# Engineering an antibody Fv against rubrerythrin

The target is a rubrerythrin from an Oscillospiraceae bacterium, possibly a single domain of the full protein. The binding site covers a helical face and an adjoining loop.

Target sequence: MTDNEMKAFIGFQQGELDAVEMYKKLAQLTKSDKLREAFLDAAKDEGRHAAILYKFTGTQLTPDSKLANIIEKAYKVAPKRILLQGVALGEQFGGNGYRPYIADYPELESIMFDEYKHRDIMRKLSKEK

Starting Fv: VH: EVQLVESGGGLVQPGGSLRLSCAASGFTISSYDMHWVRQAPGKGLEWVASILLQADYESYADSVKGRFTISADTSKNTAYLQMNSLRAEDTAVYYCARMGGRVRGSSNPPLGLDYWGQGTLVTVSS VL: DIQMTQSPSSLSASVGDRVTITCRASQSVYNLLAWYQQKPGKAPKLLIYSASSLQSGVPSRFSGSRSGTDFTLTISSLQPEDFATYYCQQLLDNYTFGQGTKVEIK

Predicted structure:
Amino acid sequence: MTDNEMKAFIGFQQGELDAVEMYKKLAQLTKSDKLREAFLDAAKDEGRHAAILYKFTGTQLTPDSKLANIIEKAYKVAPKRILLQGVALGEQFGGNGYRPYIADYPELESIMFDEYKHRDIMRKLSKEK
Amino acid sequence: EVQLVESGGGLVQPGGSLRLSCAASGFTISSYDMHWVRQAPGKGLEWVASILLQADYESYADSVKGRFTISADTSKNTAYLQMNSLRAEDTAVYYCARMGGRVRGSSNPPLGLDYWGQGTLVTVSS
Amino acid sequence: DIQMTQSPSSLSASVGDRVTITCRASQSVYNLLAWYQQKPGKAPKLLIYSASSLQSGVPSRFSGSRSGTDFTLTISSLQPEDFATYYCQQLLDNYTFGQGTKVEIK
């Protein structure tokens, strides 16, 4: 593993930990049981992703609440549809970020596909009442 | 200064339950990956379970899935192993161990179980 | 599941001998391999992490190496205190240990 790959994977690990906090915050804020279950399931997946990356980085990180705080503020002023489409866009960019590394690190492919799964789930939920 | 102290071992009948504790001092478990490893008398080491607290992620050996649960209480700086539906083959010394790691920015991750407790004996027999 | 095949299961050697213990992983585990020493009645002690990096406080006579899925622990000049059982552990998935190698000093 090169130094540049290590720096990238540490960044991915931090991003996954921050996403866990974001989805937990969304689960706390929603009054919909369907949405809460979806957010908690996504949070569990992001924790698994962080655990995969940890094996390569060996780095202790602390989840950062900045993304969760931004999402909390947006939750109060944005329609659900727009909020969830924004979350879906973030998942797509997250998944795209793994693409260059999959040939050398096939363990990351499941992470990339989970990001796209989350994207699709959030898009679907954004269209539901 | 880093210390791990296991407790809660003892004699239990097959089908019974037991809860092991691993009290940590000299570090904060919330920053680490905590492990349970067991060793049957005269046998080798067998990994049992781990909890990566930063990610809220647990994993288990196939031999204990559905029967054992790893957990932690960060306010007590203590990890736990709840063992249910115990069998004779679960008889072992159970060690608590910490996965080594670094705070952000190092190029060589020092992964390995760097600190171990002295172990606690669990005996499952009728 | 990643299996670790450790050999030999035991060996006898004299003080000053070069001792070599091997582990083979059933698939690539990168450098995610650790070596441990365990003396009777004691907890294991980490010797080597990342396949070849020496843990702090471990004597320099211990070394680790990797060739593909084959990993080697070497003791360059065996000392009386090296009587112990040695284990490898892969750290990629399910943290599987090798079966162990008992080193007896003649």
């Amino acid at each position: 593993m090169t130094d540049n790959e290590m720096k990238a994977f540490i960044g991915f690990q931090q991003g996954e930990l921050d996403a866990v906090e974001m989805y937990k915050k969304l689960a706390q804020l929603t009054k919909s049981d369907k949405l809460r279950e979806a957010f908690l399931d996504a949070a569990k997946d992001e924790g698994r992703h962080a655990a995969i990356l940890y094996k390569f980085t060996g780095t202790q990180l602390t989840p950062d609440s900045k993304l969760a705080n931004i999402i909390e503020k947006a939750y109060k002023v944005a329609p659900k549809r727009i909020l969830l489409q924004g979350v879906a866009l973030g998942e797509q960019f997250g998944g795209n970020g793994y693409r260059p590394y999959i040939a050398d690190y096939p363990e990351l492919e499941s992470i990339m596909f989970d990001e796209y799964k989350h994207r699709d789930i959030m898009r679907k939920l954004s269209k539901e009442k | 200064e880093v210390q791990l102290v296991e407790s809660g071992g003892g004699l239990v009948q097959p089908g019974g339950s037991l809860r092991l504790s691993c009290a940590a001092s000299g570090f904060t478990i919330s920053s680490y990956d905590m492990h349970w490893v067991r060793q049957a008398p005269g046998k080798g080491l067998e990994w049992v379970a781990s909890i990566l607290l930063q990610a809220d992620y647990e994993s288990y050996a196939d031999s204990v899935k559905g029967r054992f649960t790893i957990s932690a209480d960060t306010s007590k700086n203590t990890a736990y192993l709840q063992m249910n539906s115990l069998r004779a083959e679960d008889t072992a010394v159970y060690y608590c161990a910490r996965m080594g790691g670094r705070v952000r920015g190092s190029s060589n991750p020092p992964l390995g179980l760097d600190y171990w407790g002295q172990g606690t004996l669990v005996t499952v027999s009728s | 599941d990643i299996q670790m095949t450790q050999s030999p299961s035991s060996l006898s050697a004299s003080v000053g001998d070069r001792v070599t213990i091997t582990c083979r992983a059933s698939q690539s585990v990168y450098n995610l391999l650790a070596w441990y020493q365990q003396k009777p009645g004691k907890a294991p002690k980490l010797l080597i992490y990342s396949a070849s990096s020496l843990q702090s406080g471990v004597p320099s006579r211990f070394s680790g190496s990797r060739s593909g899925t084959d990993f080697t622990l070497t003791i360059s000049s065996l000392q009386p205190e090296d009587f112990a059982t040695y284990y490898c552990q892969q750290l990629l998935d399910n943290y599987t240990f090798g079966q162990g190698t008992k080193v007896e000093i003649k």

All structures and outcomes here are model predictions, and none comes from an experiment. Antibody residues are marked heavy or light and numbered sequentially along each chain; unmarked residues belong to the target. Each step mutates the parent, the best design up to that point.

## Step 1: Heavy M99→L

Heavy M99, in CDR-H3, only grazes Y54. With leucine there, the Fv is a poorer predicted binder, and the parent stays. Leucine finds no steady contact, while heavy D33 loses Y54 and heavy L111 loses Y54 and G58. In this parent, methionine may help position its neighbours.

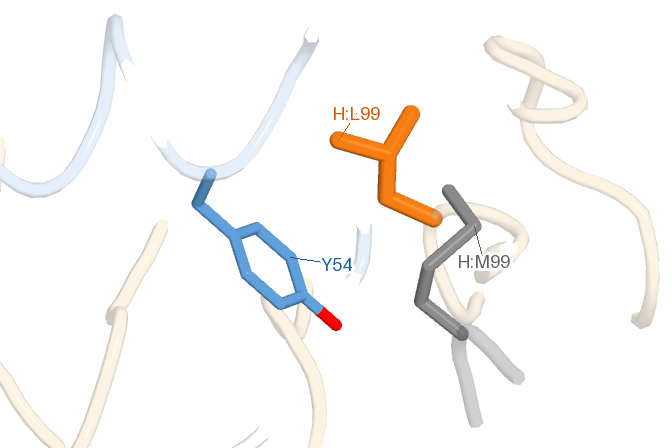
Heavy M99→L beside Y54, with the old side chain gray, the new one orange and the target blue. Only one of the repeated predictions is pictured each time, with dashes for its possible hydrogen bonds; the text follows the consensus of the predictions, so the two can differ.

## Step 2: Heavy D33→Y / heavy R102→Y / light Y30→V

Heavy D33 rests on Y54, and heavy R102 hydrogen-bonds along the stretch from T57 to Q60. Light Y30 lies against F56, Y105 and E107, hydrogen-bonding to the last.

This variant is far inferior by the score and is discarded. Heavy Y33 contacts A51, Y54 and K55, but heavy Y102 merely leans on G58, and light V30 touches only E107. The lost hydrogen bonds plausibly outweigh the gains, although the mutations cannot be judged separately.

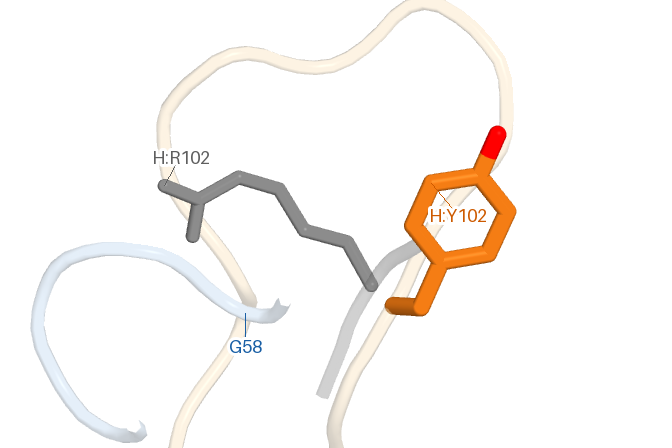
Heavy R102→Y near G58, with the parent overlaid on the new pose.

## Step 3: Heavy R102→H / light L92→Y

Heavy R102 engages the target loop with both side chain and backbone, while the backbone of light L92 hydrogen-bonds to K55. The pair of mutations gives a poorer predicted binder and is dropped. Light Y92 keeps the K55 bond, but heavy H102 retains only a backbone bond to G58. Histidine probably lacks the reach of arginine.

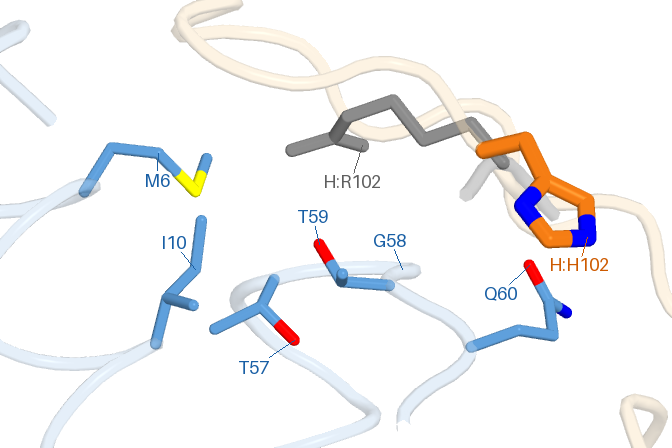
Heavy R102→H among M6, I10 and T57 to Q60.

## Step 4: Heavy D33→I / heavy G100→S

Heavy D33 sets a carboxylate against Y54, and heavy G100 brushes Y54 and Q60. The result is superior by the score and becomes the parent.

Heavy I33 still packs against Y54, which heavy S100 hardly touches. Heavy S31 and heavy Y32 gain hydrogen bonds to Q60, and heavy Q54 trades its bond to Q13 for one to the L61 backbone. Isoleucine likely suits the aromatic ring better than a charge that must shed water, though serine may contribute too.

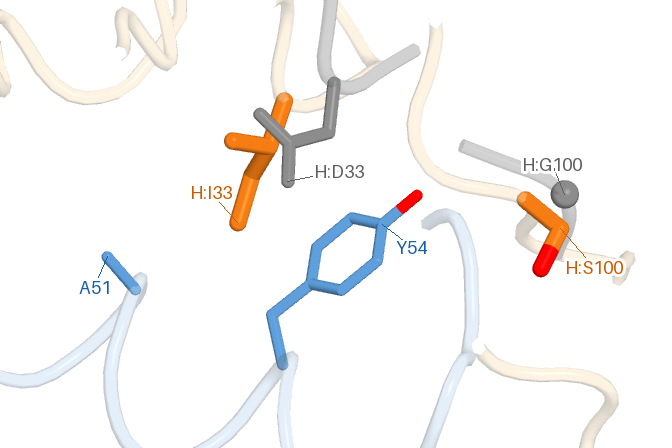
Heavy D33→I / heavy G100→S beside A51 and Y54.

## Step 5: Heavy I33→M

Heavy I33 presents a branched hydrocarbon to Y54. Methionine proves inferior by the score, so isoleucine stays. Heavy M33 also reaches Y54, but despite some gains elsewhere, heavy M99 loses Y54, heavy Q54 loses P63 and heavy R102 loses its backbone bond to Q60. A longer, more flexible side chain may seat the surrounding loops less well.

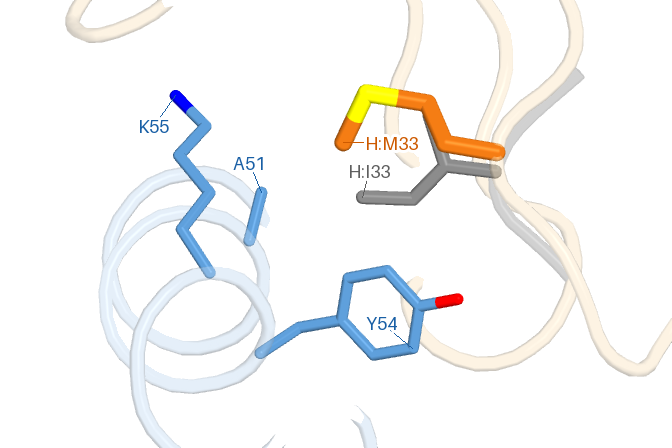
Heavy I33→M with A51, Y54 and K55.

## Step 6: Heavy Y32→T

Heavy Y32 packs against Q60 and hydrogen-bonds to it. By the score, threonine is about equal, and the parent is retained. Heavy T32 only skims Y54 and Q60, which suggests that the tyrosine's contacts are dispensable.

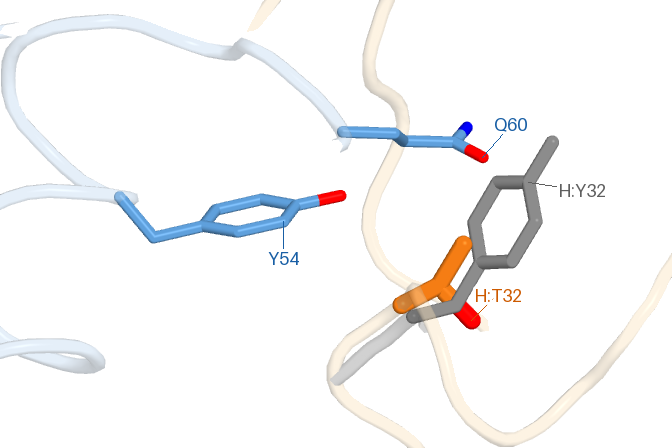
Heavy Y32→T near Y54 and Q60.

## Step 7: Heavy M99→L / heavy R104→P / light Y30→G

In this parent, heavy M99 touches Y54, heavy R104 lies on I10 and L61, and light Y30 meets F56, Y105 and E107. Predicted binding is essentially unchanged, and the mutations are not kept.

Heavy L99 shifts to K55, heavy P104 has no stable partner, and light G30 scarcely reaches E107. New hydrogen bonds, from light S28 to E107 and from the light L91 backbone to K55, may offset the losses.

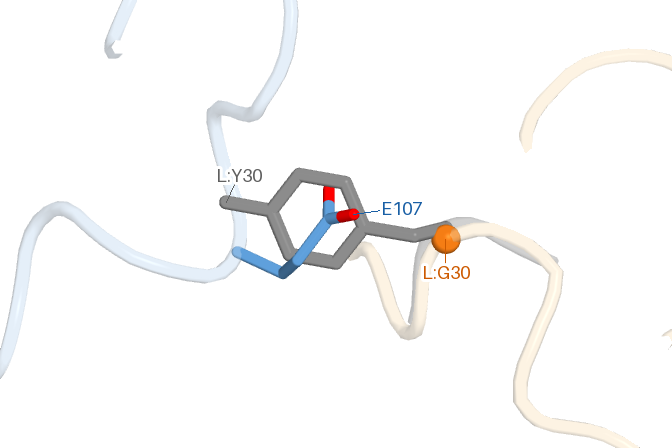
Light Y30→G near E107, with the parent superimposed on the new pose.

## Step 8: Heavy S31→A / heavy G101→H

Heavy S31 hydrogen-bonds to Q60, and heavy G101 sits at the fringe of Y54 and G58. The mutant, a poorer predicted binder, is set aside. Alanine touches Q60 without the hydrogen bond, and histidine adds no firm contact. Heavy M99, heavy R102 and heavy P109 each lose an interaction, so replacing glycine may disturb CDR-H3, though the missing hydroxyl could also matter.

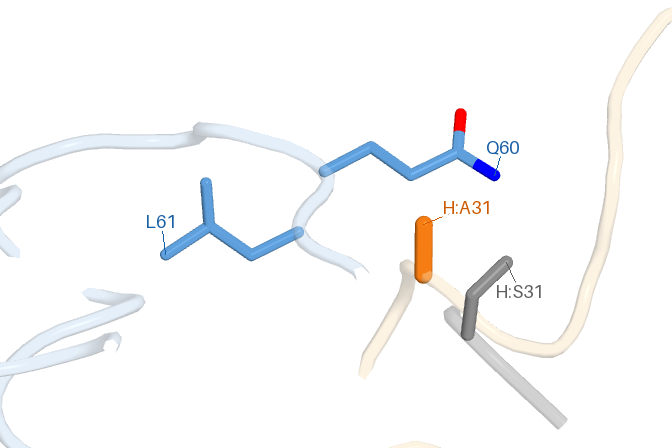
Heavy S31→A beside Q60 and L61.

## Step 9: Heavy I33→W / heavy Y57→F

Heavy I33 contacts Y54, while heavy Y57 lies along G47, R48 and A51. Changing both yields a much poorer predicted binder, and the parent stands. Phenylalanine keeps the same partners and tryptophan adds A51, but heavy S31 loses its Q60 bond and light L92 leaves F56. The bulky indole may shift the Fv, yet the contacts do not fully explain so large a drop.

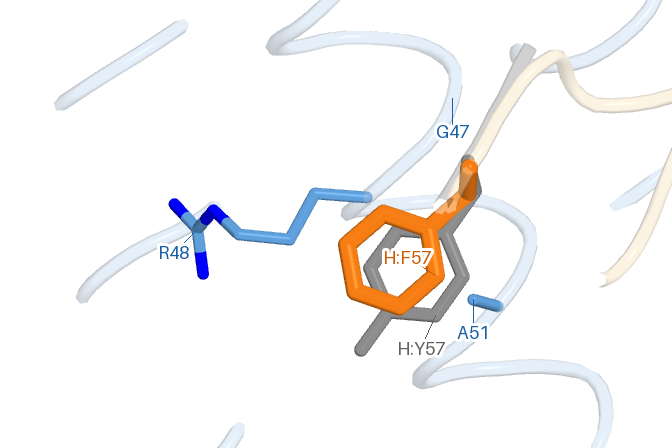
Heavy Y57→F against G47, R48 and A51.

## Step 10: Heavy P109→Q

The ring of heavy P109 nestles against M6, T57 and G58. The glutamine variant is level with the parent by the score and is not adopted. It makes no lasting contact at this position, so the proline's packing appears to contribute little.

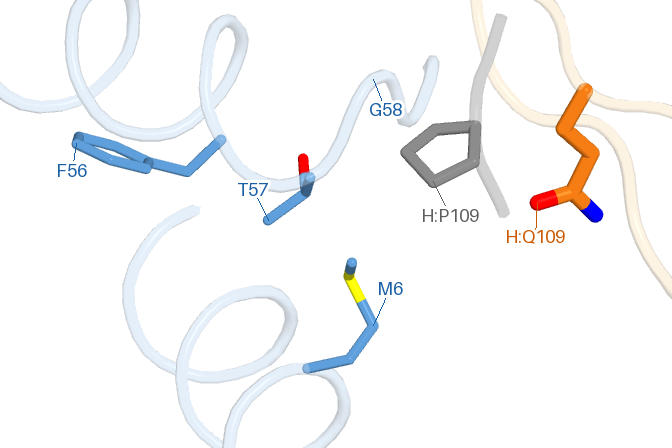
Heavy P109→Q with M6, F56, T57 and G58.

## Step 11: Heavy S31→T / heavy Y32→T / heavy L52→Y

Heavy S31 and heavy Y32 both hydrogen-bond to Q60, and heavy L52 touches A51. Together the mutations make a better predicted binder, which is carried forward.

Heavy Y52 spreads over L17, A50, A51 and Y54 and hydrogen-bonds to Q13. Both threonines pack against Q60, with heavy T31 bonding to Q60 and heavy T32 to Y54. Tyrosine seems well matched to a nonpolar patch with a polar rim, but this step does not isolate its effect.

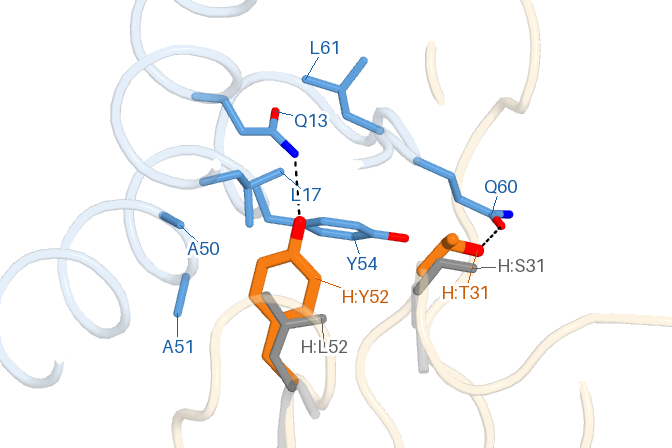
Heavy L52→Y / heavy S31→T among Q13, L17, A50, A51, Y54, Q60 and L61.

## Step 12: Heavy D56→G

Heavy D56 forms a salt bridge with K24. Removing its side chain leaves predicted binding about the same, and the parent keeps aspartate. Glycine makes no steady contact. The ion pair may be worth little because water competes for both charges.

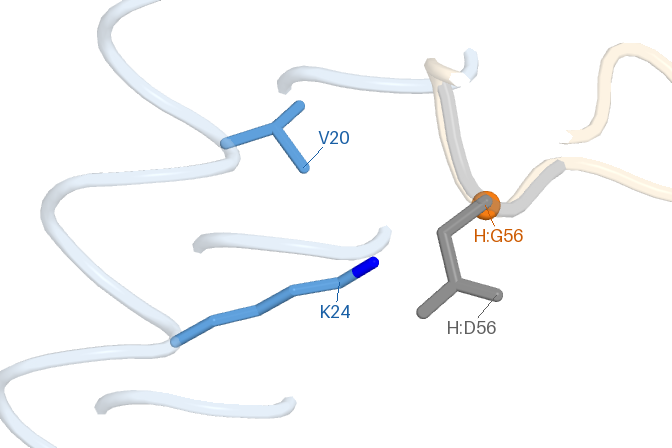
Heavy D56→G near V20 and K24.

## Step 13: Heavy T28→Y / heavy R102→Y

Heavy T28 just reaches Q60, while heavy R102 hydrogen-bonds to T59 and pairs its backbone with G58 and Q60. The combination is inferior by the score and is rejected. Heavy Y28 finds no regular partner, and heavy Y102 preserves the backbone pairing but loses T59. Heavy T31 also loses its Q60 bond. Arginine again seems to fit this loop better than a ring, although it is not changed alone.

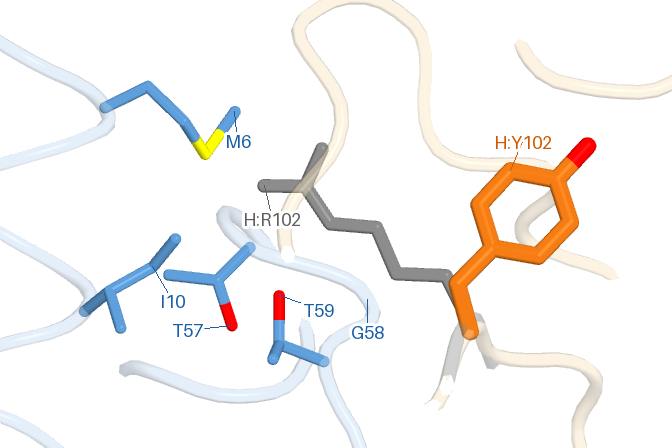
Heavy R102→Y with M6, I10, T57, G58 and T59.

## Step 14: Heavy Y52→N / heavy P110→M

Heavy Y52 spans Q13, L17, A50, A51 and Y54, whereas heavy P110 only brushes G58. By the score this Fv is far inferior, so the parent remains. Heavy N52 makes only glancing contact with A51 and Y54, and heavy M110 has no steady partner. Asparagine is probably too small and polar to cover the patch, though losing proline may also loosen CDR-H3.

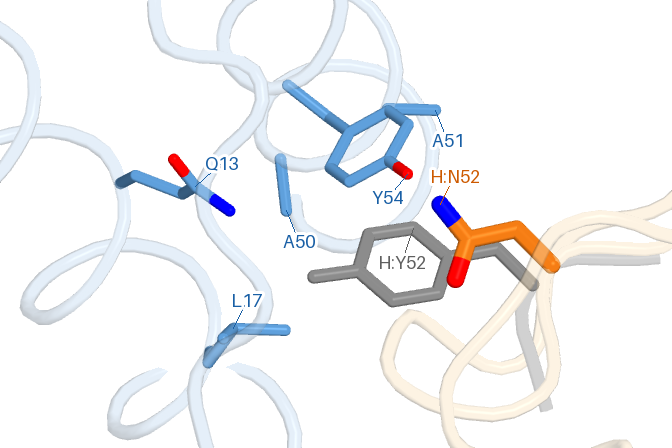
Heavy Y52→N with Q13, L17, A50, A51 and Y54.

## Step 15: Light Y30→G

Light Y30 packs against F56 and E107 and hydrogen-bonds to E107. The glycine variant is a better predicted binder and replaces the parent.

Light G30 hardly touches E107, and the heavy-chain contacts rearrange. Heavy I33 gains A51, heavy Y57 gains K44 and heavy M99 gains K55, while some contacts with Q60 and L17 disappear. Removing the ring may let the Fv settle more closely on the helix bearing K55.

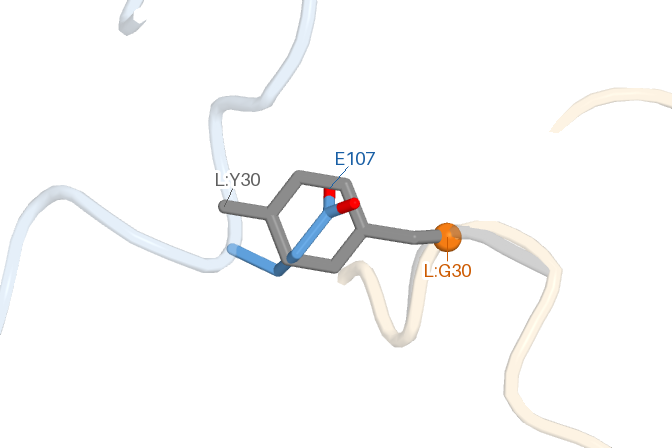
Light Y30→G beside E107, with the parent overlaid on the new pose.

## What the target wants from a binder

The best design carries heavy S31→T / heavy Y32→T / heavy D33→I / heavy L52→Y / heavy G100→S / light Y30→G. It is a far better predicted binder than the starting Fv, and its interface is modelled with confidence.

Final Fv: VH: EVQLVESGGGLVQPGGSLRLSCAASGFTISTTIMHWVRQAPGKGLEWVASIYLQADYESYADSVKGRFTISADTSKNTAYLQMNSLRAEDTAVYYCARMSGRVRGSSNPPLGLDYWGQGTLVTVSS VL: DIQMTQSPSSLSASVGDRVTITCRASQSVGNLLAWYQQKPGKAPKLLIYSASSLQSGVPSRFSGSRSGTDFTLTISSLQPEDFATYYCQQLLDNYTFGQGTKVEIK

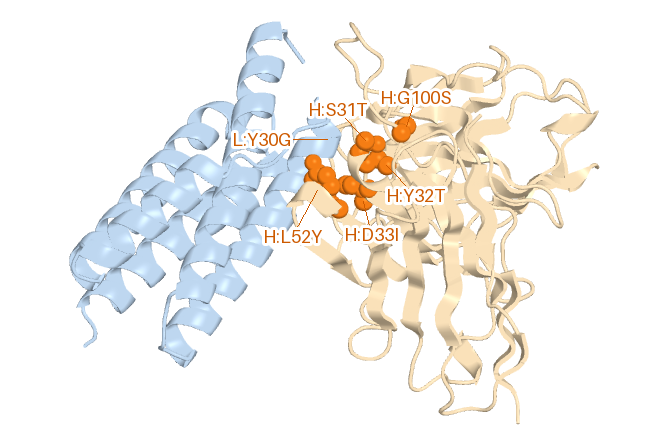
The final complex, with the target pale blue, the Fv pale orange and side chains that differ from the start as orange spheres.

The predictions favor close packing around A51 and Y54. The preferred combination has a compact, branched hydrophobe at heavy 33, a tyrosine reaching Q13 at heavy 52, and small hydroxyl-bearing residues at heavy 31 and 32. Nearby, K55 is surrounded by heavy M99, heavy L111 and light L32, and hydrogen-bonds to light Y95 and the CDR-L3 backbone. The predictions also favor arginine at heavy 102, against the target loop, and glycine at light 30.

They disfavor methionine at heavy 33 and, in the starting Fv, leucine at heavy 99. Aromatic residues at heavy 33 or 102 and asparagine at heavy 52 also look best avoided, although that evidence comes from combined mutations. The K24 salt bridge and the packing of heavy P109 can each be lost at little predicted cost.